Scientist: The target is a VOC domain-containing protein: MLDHVSITVSDIAAAEKFYDAIMHALGIVKVGRRDDWLGYGERSRASYPDRVYISIRKGAKPDDAPGRHWCFKAKWQTQVDAFWDAGIAAGGSDEGAPGLRSYHTSYYAAFLRDPDGNRIEAVCHAAV
The starting binder is a nanobody, with both chains numbered sequentially rather than by an antibody scheme: EVQLQESGGGLVQAGGSLRLSCAASGSTDGIFWSGWYRQAPGKQREVVAVIFSDGVTIYVDSVKGRFTISRDNAKNTVYLQMNSLKPEDTAVYYCNVLKADAYDTSEWGKGTLVTVSS

The predicted pose of the binder on its target:
């Protein structure tokens, strides 16, 4: 479905601290950095057309639009726990501690805001 | 199941140092995350420092440059070296670990008290 998405941040150094931490907790590899850009995940190629990556791009501080929300898949509930702790340690804000949600019986998720207030979620659907 | 035991706390003057230890036993295979946390009176438990199984570390800003987390894999022990201690570092310190599986987290231990006097 998605090939890639972008998240706008106002401070690449603060963002790098936060996104390096949460992506490492989720087991997502870093693919690059520049003064105005960070990359995580895997770029698609002709031989690997189904990969997904995310870019963090410097720009004006984003507004707090309700529909602006990025959710990452975790393999295990413990990655959701690590995501939340790592993000808070690295300059993020708590928006919902790890726990089951009512969307379905195994929806285990945590919610953060990045340093600019972007809404970031991690979810595990695996049964405990 | 992983059992955790914290030690090394005590009373220290501001500017002093302490080294905390967290010994892990039981089913320690698959640990990808080890962390130190602290809880000051009347506050929530908060993360202080983390070490991943590949050696990557994360520190909260309030301790960065003063605290060092490390691990001895042969002993299944995680350490927190705390230098230049301040009165605001006074708390009960806990360790925790996270495993690469969908089932269990370790139980919190009793912690080790660190008191920093001015």
């Amino acid at each position: 479905m998605l090939d890639h998405v972008s998240i706008t941040v106002s401070d690449i150094a603060a963002a790098e601290k936060f996104y390096d931490a949460i992506m490492h907790a989720l087991g997502i590899v870093k693919v690059g950095r520049r003064d105005d850009w960070l990359g995580y995940g895997e770029r698609s190629r002709a031989s690997y057309p189904d990969r997904v990556y995310i870019s963090i791009r410097k720009g004006a501080k984003p507004d707090d639009a309700p529909g602006r929300h990025w959710c990452f898949k975790a393999k295990w509930q413990t990655q959701v726990d690590a995501f939340w702790d790592a993000g808070i340690a690295a300059g993020g804000s708590d928006e919902g501690a790890p726990g089951l949600r009512s969307y379905h019986t195994s929806y285990y998720a945590a919610f953060l805001r990045d340093p600019d207030g972007n809404r970031i979620e991690a979810v595990c659907h695996a049964a405990v | 199941e992983v059992q955790l035991q914290e030690s090394g706390g005590g009373l220290v003057q501001a500017g002093g140092s302490l080294r905390l230890s967290c010994a892990a036993s039981g089913s320690t295979d698959g640990i990808f995350w080890s962390g130190w946390y602290r809880q000051a009176p009347g506050k929530q438990r908060e993360v202080v420092a983390v070490i991943f199984s590949d050696g990557v570390t994360i520190y909260v800003d309030s301790v960065k440059g003063r605290f060092t987390i490390s691990r001895d894999n042969a002993k299944n022990t995680v350490y927190l070296q705390m230098n230049s201690l301040k009165p605001e570092d006074t708390a009960v310190y806990y360790c925790n670990v996270l495993k690469a599986d969908a089932y269990d987290t370790s139980e919190w231990g009793k912690g080790t008290l660190v008191t920093v006097s001015s």
How does it sit?

Colleague: All structures and binding effects here are computed, not measured. The nanobody covers a mostly helical patch. Its CDR1 residues F32 and W33 lie around target A82, CDR2 meets target H24 and A25, and CDR3 runs past target W76 and T78. In the framework, Y37 hydrogen-bonds to target D85, and D61 forms a salt bridge with target K17.

Scientist: Our first working design is that starting sequence. Its A102, in CDR3, only grazes target W76, Q77, A127 and V128. Is A102P expected to enhance or reduce affinity?

Colleague: Expected to reduce it sharply. The mutant has no reliable docked position. Proline may force an unsuitable bend in the loop.

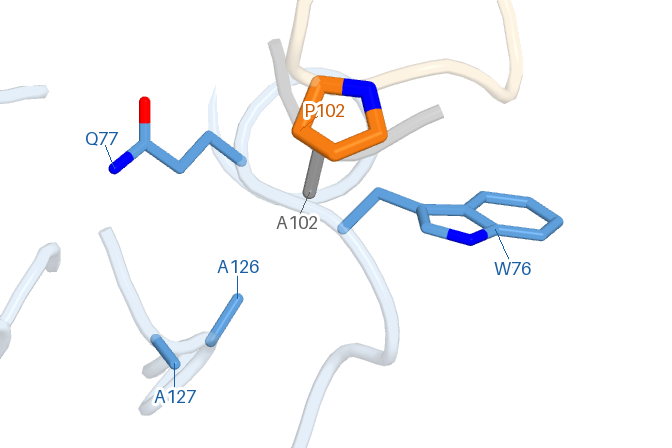
A102P near target W76, Q77, A126 and A127, with the old side chain gray, the new one orange and target residues blue. Here and below, any dashes link polar atoms that lie close in one sampled model; a bond that most other predictions lack is treated as absent in the text.

Scientist: Does A102L, at the same spot, strengthen binding?

Colleague: No, predicted binding is far weaker, again without a convincing placement. Since leucine also does badly, limited room may explain both swaps.

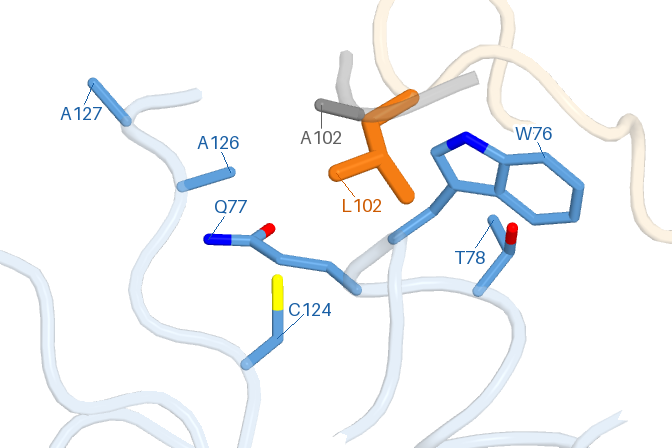
A102L laid onto the earlier pose, near target W76, Q77, T78 and A127.

Scientist: Binder F32 rests against target W76, T78, Q79 and A82. Does F32D do anything to binding?

Colleague: Yes, it's predicted to weaken it greatly, leaving the docking uncertain. A short, charged side chain probably can't replace the ring's broad nonpolar surface.

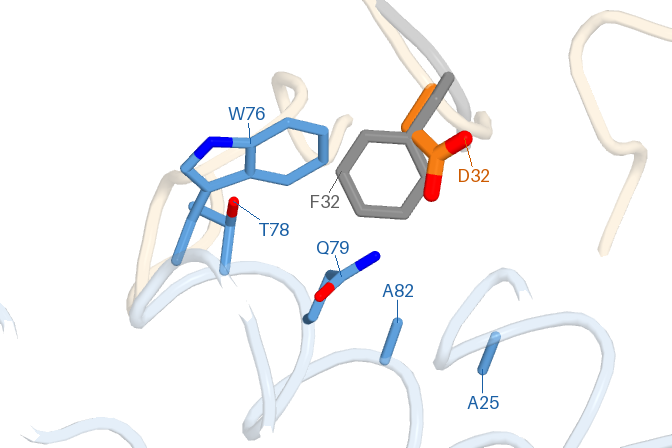
F32D laid onto the earlier pose, near target W76, T78, Q79 and A82.

Scientist: L98, in CDR3, touches target T78, D81 and A82. Should we expect L98K to raise or lower affinity?

Colleague: To raise it, so this mutant becomes the working design. Lysine gives up T78, keeps D81 and A82, and forms a salt bridge with target D85. A long chain with a positive tip likely suits this acidic stretch of helix.

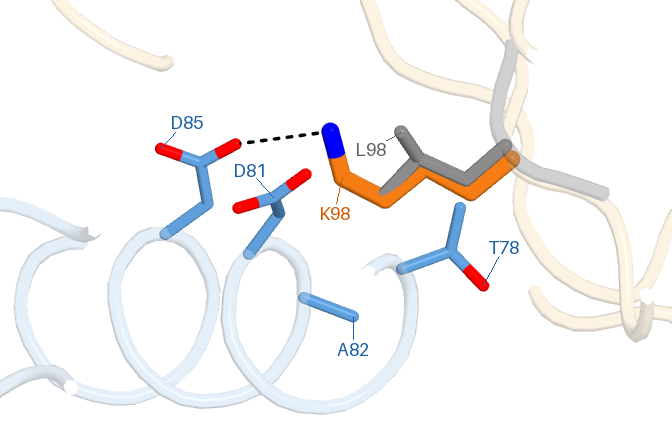
L98K with target T78, D81, A82 and D85.

Scientist: Does replacing that bridging lysine, with K98Y, strengthen binding?

Colleague: No, modelled binding gets much weaker, and no trustworthy arrangement emerges. Tyrosine can't make the salt bridge, and its ring may be too bulky here.

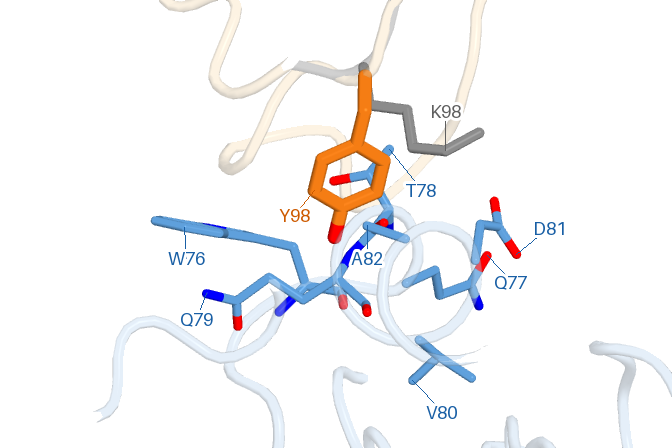
K98Y laid onto the earlier pose, near target T78, D81 and A82.

Scientist: F52, in CDR2, lies against target H24 and A25. Does F52L matter?

Colleague: Yes, predicted binding weakens a lot. Leucine keeps only H24, and binder I58 loses target A89. New CDR3 contacts with target W76 and Q77 don't compensate. The ring's reach is probably what's missing.

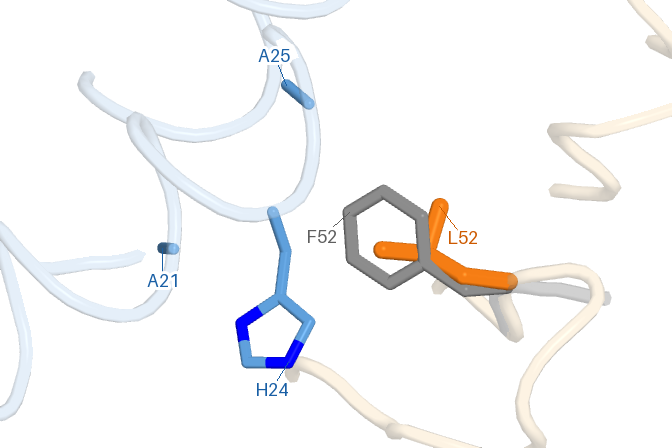
F52L with target A21, H24 and A25.

Scientist: D101, in CDR3, now just brushes target W76 and T78. Is D101E expected to enhance or reduce affinity?

Colleague: Expected to do neither. Glutamate settles against W76 and binder T105 hydrogen-bonds to target D81, but these additions bring no clear benefit. We keep aspartate.

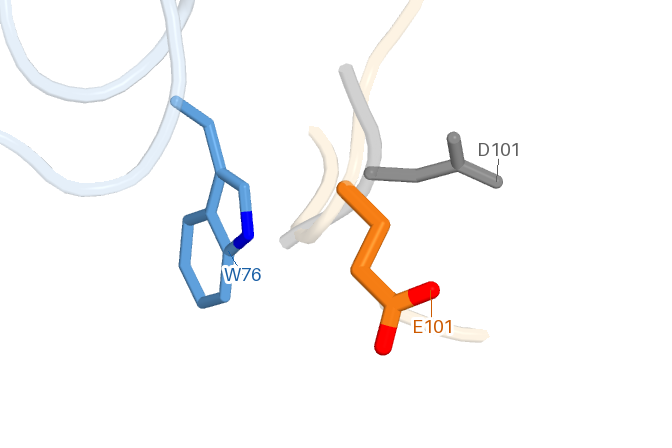
D101E beside target W76.

Scientist: Does a much bigger residue there, D101W, strengthen binding?

Colleague: No, predicted binding stays about the same. Tryptophan only skims W76, while binder K64 comes near the similarly charged target K17. Position 101 seems to depend little on size or charge.

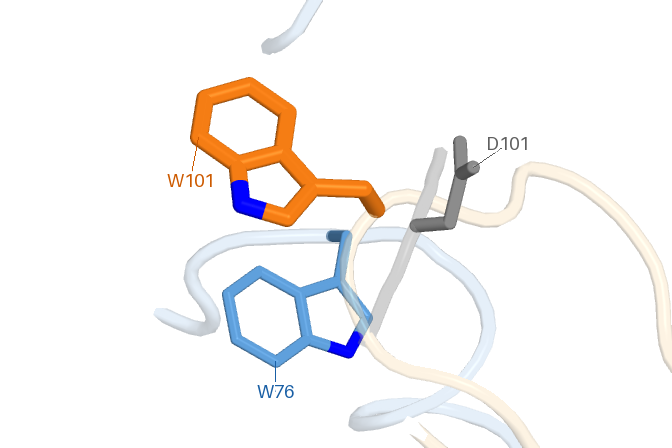
D101W beside target W76.

Scientist: Back to F52, over target H24 and A25. Does F52I have any effect?

Colleague: Yes, a large predicted loss. Isoleucine holds H24 but not A25, which binder W33 picks up. Both aliphatic replacements lose that contact, suggesting a flat ring spans the pair better.

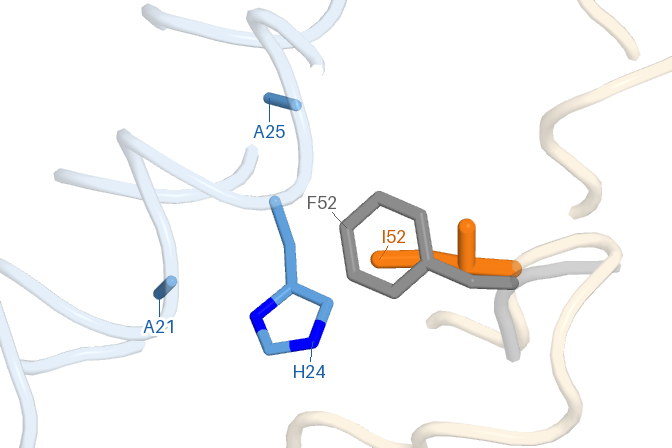
F52I with target A21, H24 and A25.

Scientist: W33, in CDR1, covers target A82, D85 and A86. Which way is W33L expected to move affinity?

Colleague: Upward, and the working design now carries L98K+W33L. Leucine touches only A82, which binder K98 lets go. However, binder F32 regains target W76, V47 reaches target I88, and I58 reaches target A90. Less bulk may let the neighbors seat better.

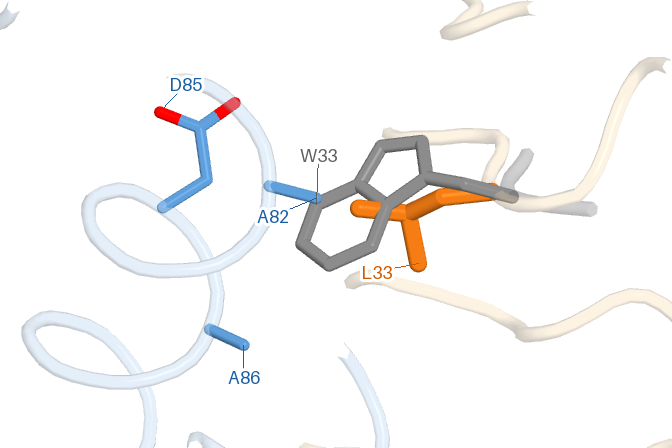
W33L with target A82, D85 and A86.

Scientist: A100, in CDR3, leans on target W76. Does A100V strengthen binding?

Colleague: No, predicted binding gets weaker. Valine adds target Q79, and binder K98 and D104 gain contacts, but F32 loses target W76 and Y103 loses target V128. The branched side chain may nudge the loops out of place.

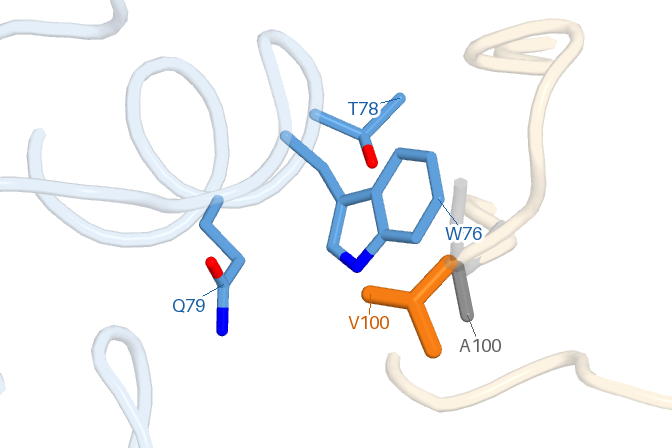
A100V with target W76, T78 and Q79.

Scientist: F32 sits among target W76, T78, Q79 and A82. Does F32W change anything?

Colleague: Yes, computed binding drops steeply. Tryptophan keeps only Q79 and A82, though binder K98 now touches T78. Being aromatic apparently isn't enough, and the larger ring may fit poorly.

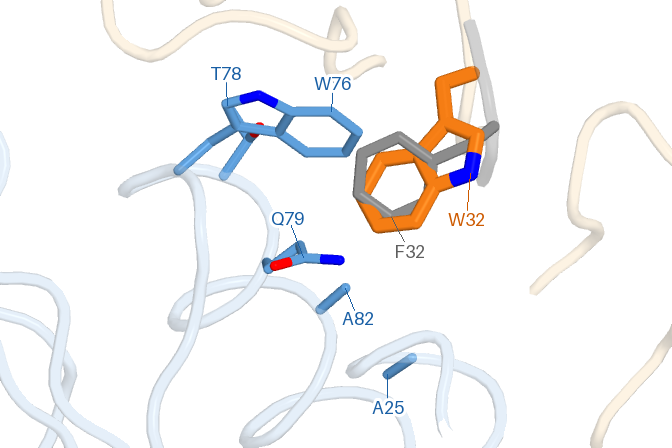
F32W with target W76, T78, Q79 and A82.

Scientist: And is F32V, at that same site, expected to enhance or reduce affinity?

Colleague: Expected to reduce it greatly. Valine makes no lasting contact with the target. CDR3 finds some new contacts, but A100 loses target W76 and Y103 loses target V128. With aspartate and tryptophan also faring badly, phenylalanine's particular shape seems to matter.

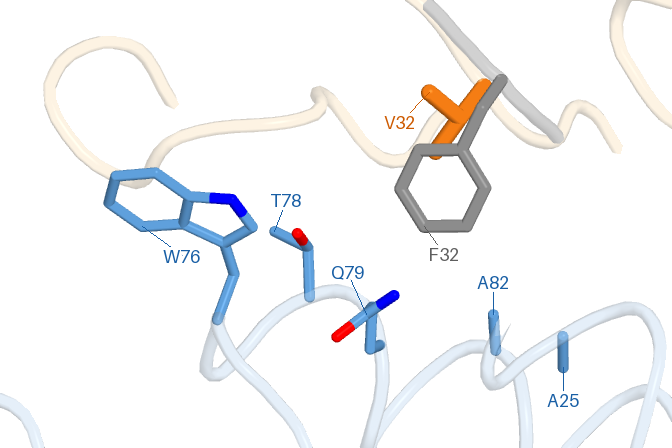
F32V with target W76, T78, Q79 and A82.

Scientist: K98 lies along target D81 and pairs with D85. Does K98S strengthen binding?

Colleague: No, it's predicted to be far weaker. Serine only grazes target T78, and binder F32 loses target W76. Serine offers neither lysine's charge nor leucine's nonpolar surface, which likely explains the drop.

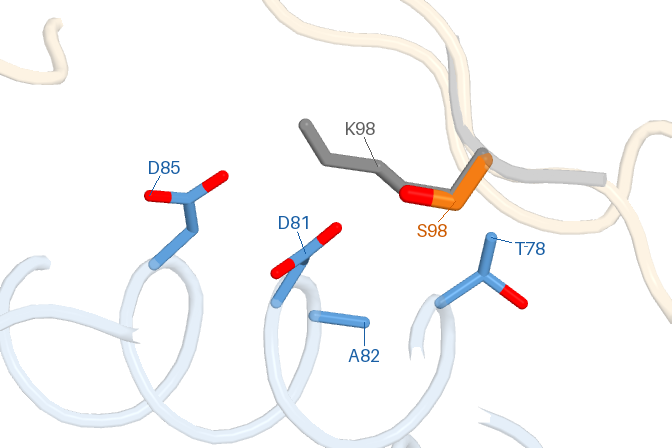
K98S with target T78, D81, A82 and D85.

Scientist: Y103, in CDR3, contacts target Q77 and V128. Does Y103V affect binding at all?

Colleague: Not really, it's predicted to be neutral. Valine keeps V128 and drops Q77, so the ring seems dispensable. The working design retains tyrosine.

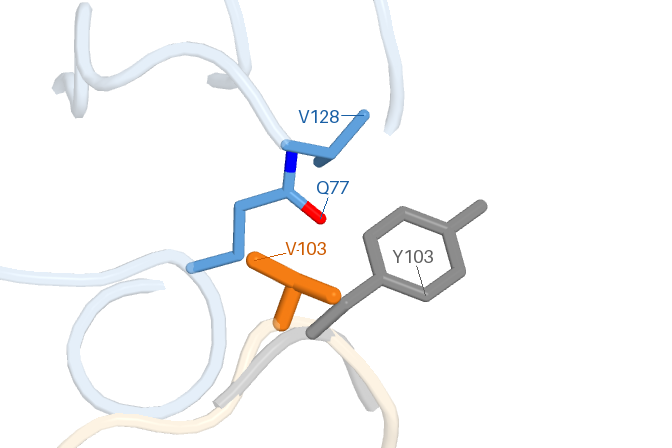
Y103V with target Q77 and V128.

Scientist: With L33 present, D101 rests against target W76. In this setting, is D101E expected to help or hurt?

Colleague: Expected to do neither. Glutamate makes the same contact, so its extra length appears to add nothing.

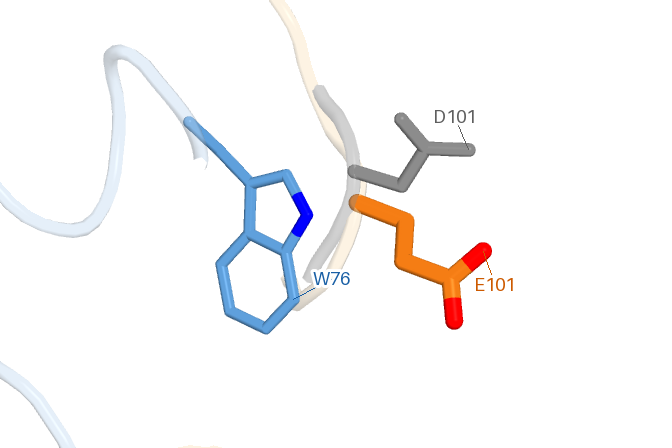
D101E beside target W76.

Scientist: Y59, in CDR2, is only marginally in contact with target K17 and A89. Does Y59I strengthen binding?

Colleague: No, modelled binding stays about level. Isoleucine is just as peripheral, which probably explains it, although binder K98 regains target A82.

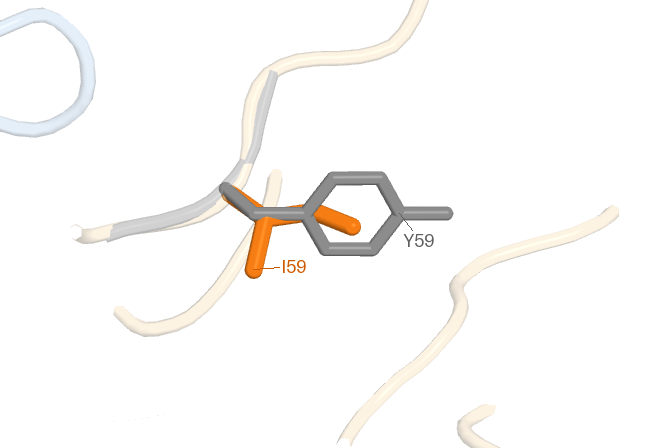
Y59I, with no target residue close enough to be drawn.

Scientist: Which design comes out best overall?

Colleague: The one with W33L+L98K, predicted to bind far better than the start, with a confidently modelled interface: EVQLQESGGGLVQAGGSLRLSCAASGSTDGIFLSGWYRQAPGKQREVVAVIFSDGVTIYVDSVKGRFTISRDNAKNTVYLQMNSLKPEDTAVYYCNVKKADAYDTSEWGKGTLVTVSS

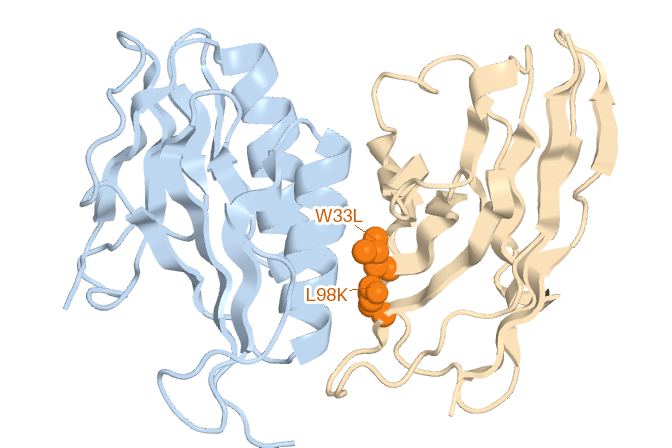
The final complex, target pale blue and binder pale orange, with the changed side chains as orange spheres.

Scientist: So what does this target want from a binder?

Colleague: The predictions favor phenylalanine at binder position 32, against target W76, T78, Q79 and A82, and at 52, across target H24 and A25. They favor lysine at 98, pairing with target D85, and leucine over tryptophan at 33, beside target A82.

Around these, binder V47, I58 and V60 cover the nonpolar patch at target A89, while Y37, D54 and D61 make polar links to target D85, H24 and K17. No mutant tests those positions, so their importance is inferred from contacts alone.

Binder positions 59, 101 and 103 tolerate the swaps tried, without predicted gain. The predictions argue against replacing either phenylalanine, putting serine or tyrosine at 98, or exchanging the small alanines at 100 and 102 for anything bulkier or more rigid.